The target is a LutC/YkgG family protein from an uncultured Draconibacterium species.

Target sequence: MASAREEILKRLENAVHPEPEMPDFDAPVYHAIDKALDLTFKANLEAVNGSVYICKSQQELIEKLRTHLENIADSAIFCAEEKLQNLLTQSNIKHQNYHEEATTMEVGITSCEFLIAHTGSVMVSSAMEGGRQMSVYPPQHVVIAQQEQLVDYLGTAYDKIQQKYIDQLPSQITLVTGPSRTADIEKTLVMGAHGPRELHVFLY

Starting binder sequence: GLILTFHVPFSADGEPPEIVLDSSPLKLVLRIEVEEVGDRILPSGTLFARHPGRIRILSEEVEVDRADRDISVTYTFLIEDN

Structure prediction before any mutation:
Amino acid sequence: MASAREEILKRLENAVHPEPEMPDFDAPVYHAIDKALDLTFKANLEAVNGSVYICKSQQELIEKLRTHLENIADSAIFCAEEKLQNLLTQSNIKHQNYHEEATTMEVGITSCEFLIAHTGSVMVSSAMEGGRQMSVYPPQHVVIAQQEQLVDYLGTAYDKIQQKYIDQLPSQITLVTGPSRTADIEKTLVMGAHGPRELHVFLY
Amino acid sequence: GLILTFHVPFSADGEPPEIVLDSSPLKLVLRIEVEEVGDRILPSGTLFARHPGRIRILSEEVEVDRADRDISVTYTFLIEDN
């Protein structure tokens, strides 16, 4: 029996060589959204083992976030964005300010560019201070987002980020459609390319 | 150019995912398929695109948890305008 690597390489070769029928690019490709965007986002992200906390106010978000973090050492909770650092400090949520040499993070707290209801996705970009490092390196990624950042489809988010950064688009955009689902025993070591094992979105 | 990364977790027991970005003139359809050979789970992706510029696949990273039958694929694309 061929090795898994040999079979993967054969499939990649065949995917390049065979030319499957193109989708109809003029036809609608999305399922319609018939629920509120926040409920749609929550359902879709939780279907892939993410967690969404829909809060009615910033105060409720802070209370839920504090409870969520209560058993995690303050020294292992990191945030790089100044606006978020100020919010956490004003709310008496102890944390560490991120710097590029940090390597012992258990929780990375970030904002996001957009939340996409249709796919249950979080969009982050290179324009966010420390956003890539904190959305990738720690085993838990905590996202603080506002209802205004919800959009229906990925194309909507892509259009809006181009409008937001019309003078200089971010060089990198990452679409995170859930926490890492895989637990390879040989790869359970700290920090890999596979992203956080937990994704928690606090939405107000 | 823009580097666009998609991290896509899913179950081998469900329908393979399809990710659509529709933002005229750019349209991307990432279709993921799963083949099982013996006890191996072999996911792969095909990108269909309409773009006035150029799109290159920079990387594909695949992680498979055979015990839980969970899959995570990460695709990174470079999008260049003309």

All structures and effects on binding here are computed predictions, not measurements.

## Variant 1

Do the binder mutations Glu33His and Ala49Leu affect binding? They seem to: predicted binding weakens. Both lie in strands, and position 33 has no lasting target contact either way. Ala49 grazes the target's Met22 and Phe25, the larger leucine only Phe25. These small differences leave the drop unexplained.

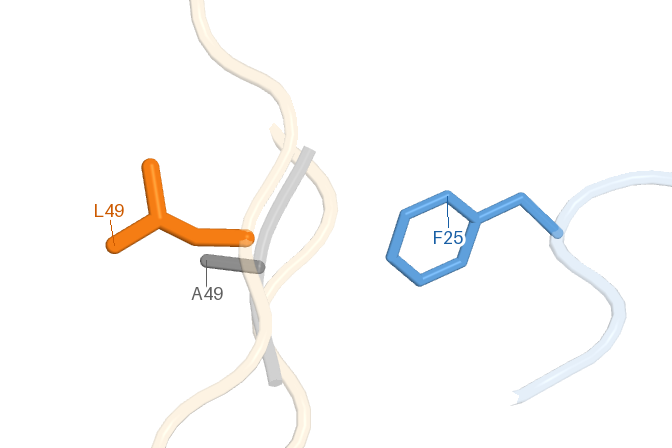
Ala49Leu beside target Phe25, with the old side chain gray, the new one orange and target residues blue. Here and below, any dashes link polar atoms that lie close in one sampled model; only those that persist from model to model count as bonds in the text.

## Variant 2

Which way do Ile3Val and Arg40Asn shift affinity? Neither way; it is likely unchanged. In the binder's first strand, valine keeps isoleucine's backbone hydrogen bonds to target Ser171 and Ile173 and its contact with Gln172, so the lost carbon seems dispensable. Asn40 gives up only a faint touch on target Ala4.

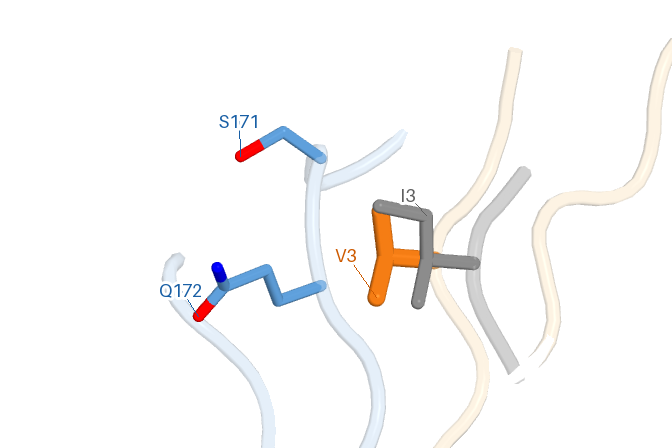
Ile3Val with target Ser171 and Gln172.

## Variant 3

Is it true that Leu21Pro and Ser44Ile leave binding unaffected? No, predicted binding drops sharply, and the binder can no longer be placed reliably. Its Leu21 normally rests against target Leu154 and Tyr158, while Ser44 only brushes target Arg11. Proline lacks a backbone NH and may disrupt the second strand, though either mutation could be responsible.

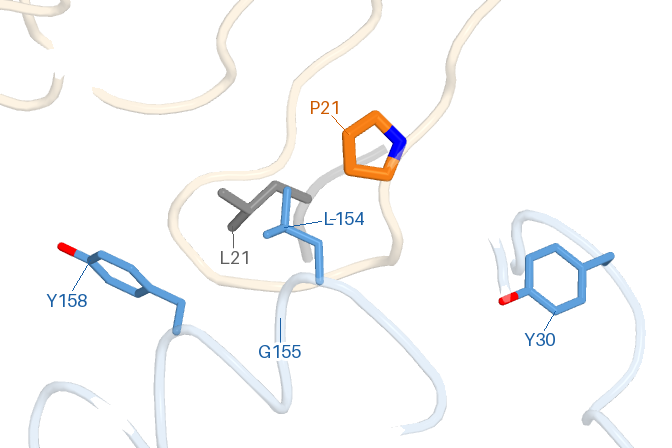
Leu21Pro with target Tyr30, Leu154, Gly155 and Tyr158.

## Variant 4

Do His7Arg and Pro25Asp weaken or strengthen the binder's grip? They are predicted to strengthen it. Arg7 preserves histidine's backbone bonds to target Leu175 and Thr177 and its contact with Val176, while its longer reach adds a hydrogen bond to the Ser135 backbone. In a binder loop, Asp25 grazes target Gln162, where proline had no regular partner. Either mutation may help, and both enter the working design.

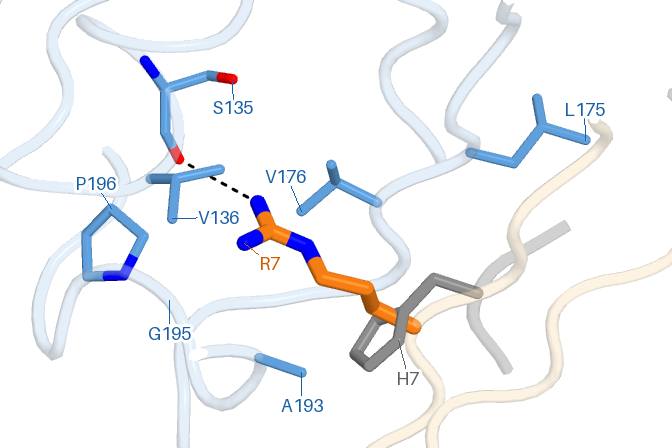
His7Arg with target Ser135, Leu175 and Val176.

## Variant 5

Do Leu4Phe and Leu21Ile make a difference to binding? Apparently so: modelled binding weakens. The binder's Phe4 extends leucine's contact with target Ile173 to Tyr158 and Leu175, but binder Leu2 loses Tyr158, Leu169 and Gln172. Ile21 keeps target Leu154 and Tyr158 but misses Gly155. The bulky ring may crowd its neighbor, or isoleucine's branching may fit less well.

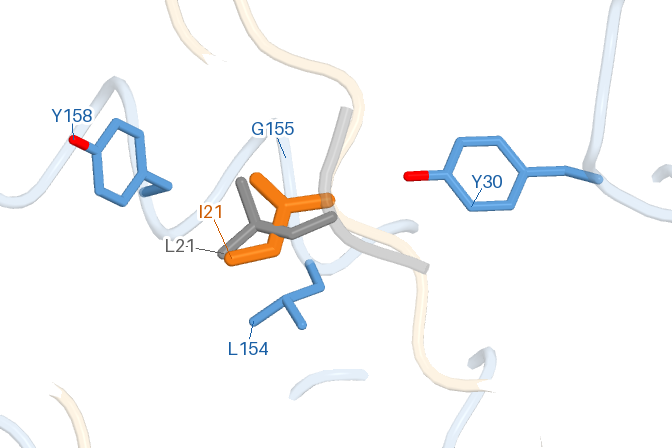
Leu21Ile with target Leu154, Gly155 and Tyr158.

## Variant 6

In which direction do Pro9Ser and Glu33Thr move affinity? Upward; it likely rises. The binder's Pro9 lies against target Thr177, Gly178 and Arg181. Serine keeps the Gly178 contact and hydrogen-bonds to the backbones of Thr177 and Pro179, plausibly because its NH and hydroxyl extend the strand pairing. Position 33 still stays clear of the target, though a contribution cannot be excluded. Both mutations join the working design.

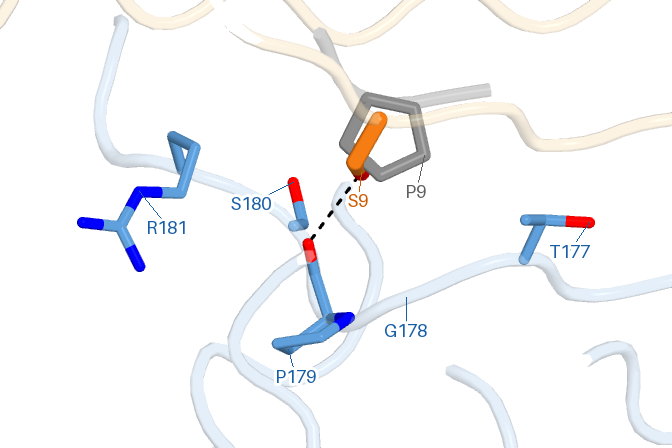
Pro9Ser with target Thr177, Gly178, Pro179 and Arg181.

## Variant 7

Would binding be untouched by Ser24Asp and Asp70Arg? No, it is expected to fall. The binder's loop residue Ser24 hydrogen-bonds to target Asp159 through backbone and side chain, whereas aspartate hardly meets it. Binder Asp70 forms a salt bridge with target Arg181, which arginine replaces with two neighboring positive charges. Both mutations thus trade an attraction for probable repulsion.

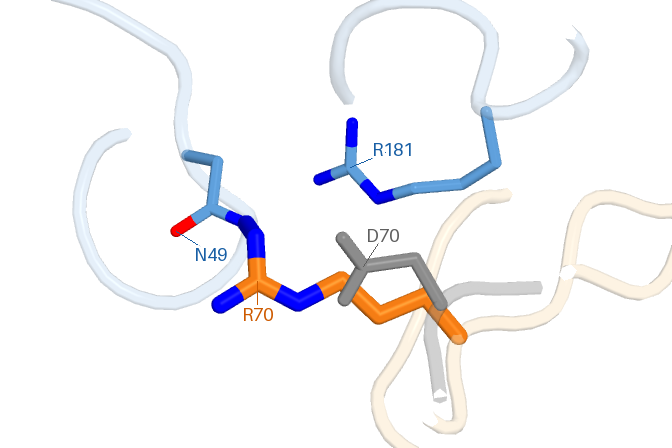
Asp70Arg with target Asn49 and Arg181.

## Variant 8

Do Ser23Glu and Val62Thr loosen or tighten the hold on the target? They loosen it greatly, by prediction. The binder's small Ser23 nestles against target Gly155 and Tyr158. Glutamate instead brings negative charge close to Asp159, and binder Ser24 loses its bonds to that residue. Thr62 sheds only slight contacts with target Ile185 and Glu186, so repulsion is the likelier cause.

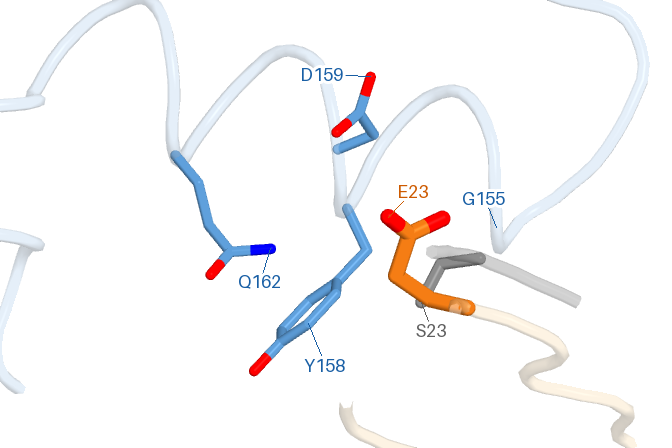
Ser23Glu with target Gly155, Tyr158 and Asp159.

## Variant 9

Is binding affected by Leu2Ile and Glu61Ser? The prediction suggests not. Still hydrophobic, the binder's Ile2 holds target Leu169 and Ile173 while releasing Tyr158 and Gln172. The shorter Ser61 loses glutamate's contact with target Val190. The lost contacts appear expendable.

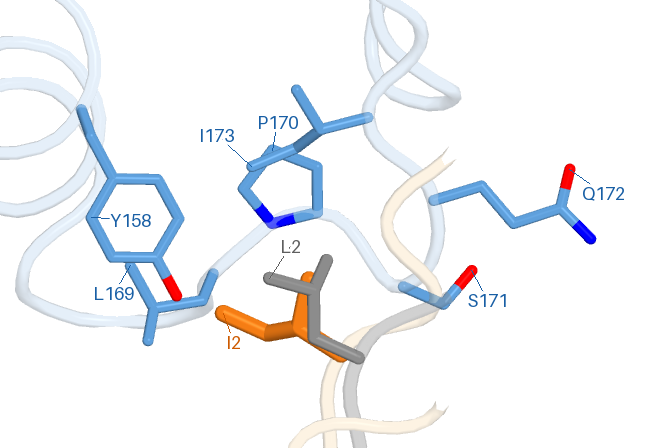
Leu2Ile with target Tyr158, Leu169, Gln172 and Ile173.

## Variant 10

Where do Arg7Trp and Glu60Asp take affinity? It likely stays about level. The binder's Trp7 retains the strand pairing and the contact with target Val176, and its broad ring also reaches Gly195 and Pro196. Asp60 exchanges a light touch on target Ile8 for a salt bridge with Arg5. The added contacts bring no evident gain.

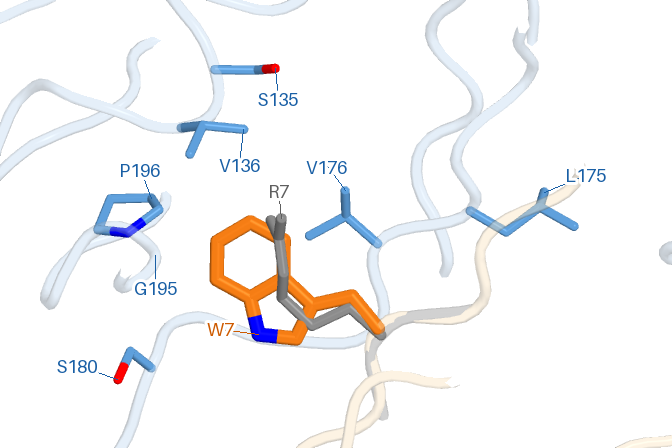
Arg7Trp with target Leu175, Val176, Gly195 and Pro196.

## Variant 11

Is it true that Glu63Lys and Ser72Thr leave binding as it is? Yes, predicted binding is essentially unaffected. The binder's Glu63 hydrogen-bonds to target Ser180 and His194, while lysine simply leans on Thr182 and His194. Position 72 moves its hydrogen bond from the target's Arg181 backbone to Ser180, perhaps compensating.

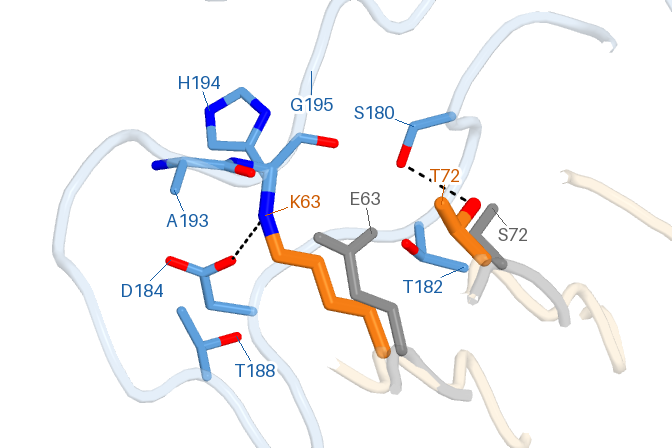
Glu63Lys and Ser72Thr with target Ser180, Thr182 and His194.

## Variant 12

Is the grip weaker or stronger with Arg7Lys and Leu26Tyr? Much weaker, as modelled. The binder's Lys7 keeps arginine's backbone bonds and Val176 contact and adds target Thr174. Tyr26 stays against target Tyr158 and gains a hydrogen bond to it, but binder Leu21 and Ser23 both lose target Gly155. The larger ring may displace the loop, although lysine's share is unknown.

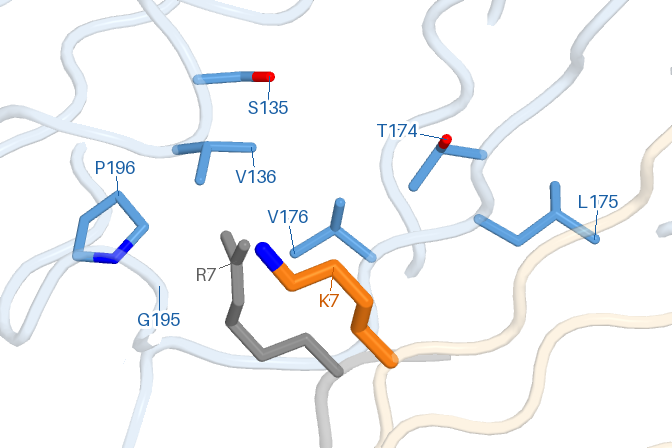
Arg7Lys with target Thr174, Leu175 and Val176.

## Variant 13

Do Leu2Val and Leu26Val alter binding? They seem to: computed binding weakens. The binder's Val2 loses target Tyr158 and Gln172, just as isoleucine does without evident cost. Val26 still meets target Tyr158, but with a shorter side chain. Shrinking both residues may leave this hydrophobic patch poorly covered.

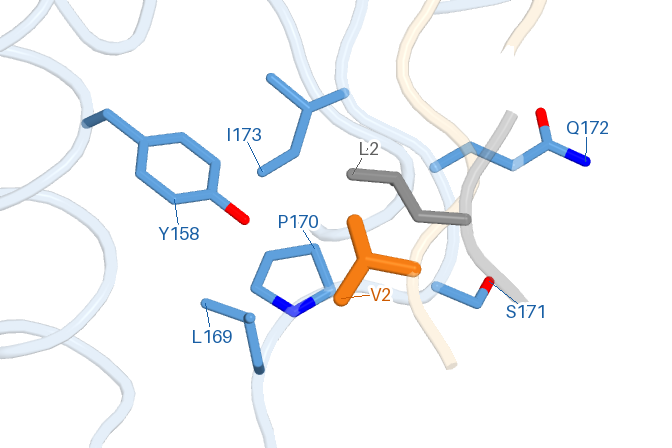
Leu2Val with target Tyr158, Leu169, Gln172 and Ile173.

## Variant 14

Which way does affinity go with Leu47Asp and Phe48His? Probably neither way in the prediction. In the binder's fourth strand, Asp47 drops leucine's marginal contact with target Ala15. His48 keeps phenylalanine's contact with target Met22 but loses Pro23, suggesting that a smaller, more polar ring suffices.

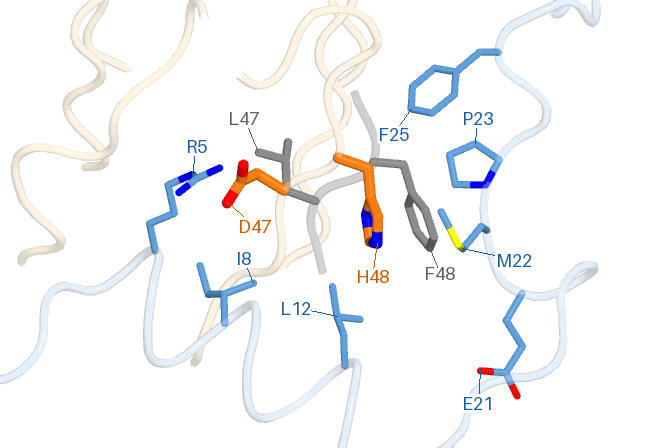
Phe48His and Leu47Asp with target Met22 and Pro23.

## Variant 15

Would Ile57Arg and Tyr75Ile leave binding unchanged? Yes, the predicted effect is negligible. The binder's Ile57 and Tyr75, in its last two strands, both lie against Leu12 in a target helix. Neither replacement maintains a target contact, so this hydrophobic spot seems to contribute little.

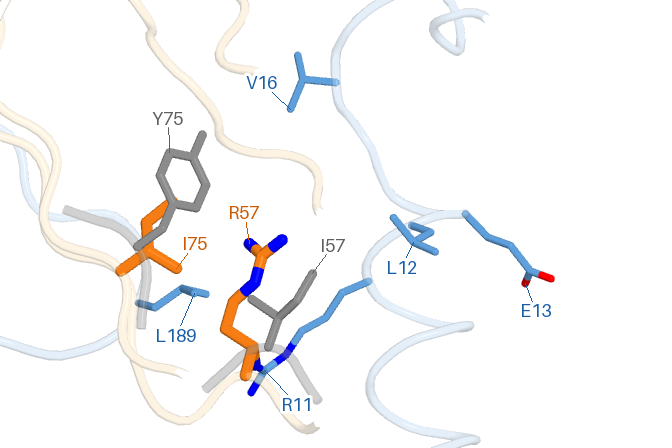
Ile57Arg and Tyr75Ile with target Arg11 and Leu12.

## What the target wants

The best design is variant 6, carrying His7Arg, Pro9Ser, Pro25Asp and Glu33Thr. Its predicted binding is far better than the starting binder's, and its interface is modelled with confidence.

Final sequence: GLILTFRVSFSADGEPPEIVLDSSDLKLVLRITVEEVGDRILPSGTLFARHPGRIRILSEEVEVDRADRDISVTYTFLIEDN

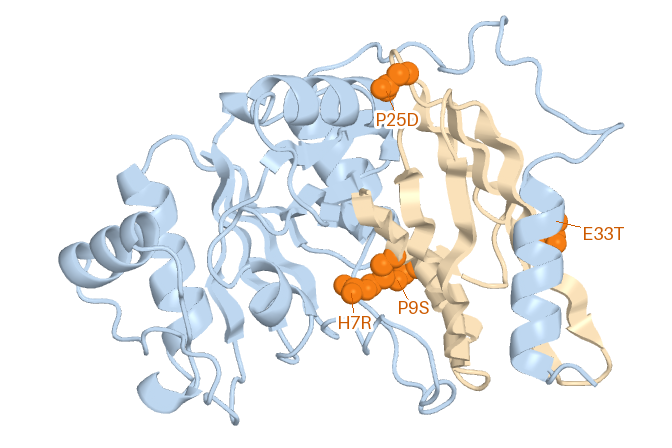
The final complex, with the target pale blue, the binder pale orange and side chains that differ from the start as orange spheres.

The predictions favor a binder whose first strand pairs with target residues Ser171 to Thr177, through backbone bonds at positions 3, 5, 7 and 9. Isoleucine or valine suits binder position 3, arginine or tryptophan position 7, and serine rather than proline position 9.

Around target Leu154, Tyr158 and Ile173, they favor medium-sized hydrophobic side chains: leucine at binder positions 4, 21 and 26, and leucine or isoleucine at 2. Small, neutral serines at 23 and 24 suit the surface by target Asp159, and aspartate at 70 complements target Arg181. Binder positions 48, 57, 61, 63 and 75 look more forgiving.

Since mutations come in pairs, individual blame is uncertain, but the predictions discourage acids facing target Asp159, positive charge facing Arg181, proline at binder position 21, and either bulky rings or smaller side chains in place of the leucines around target Tyr158.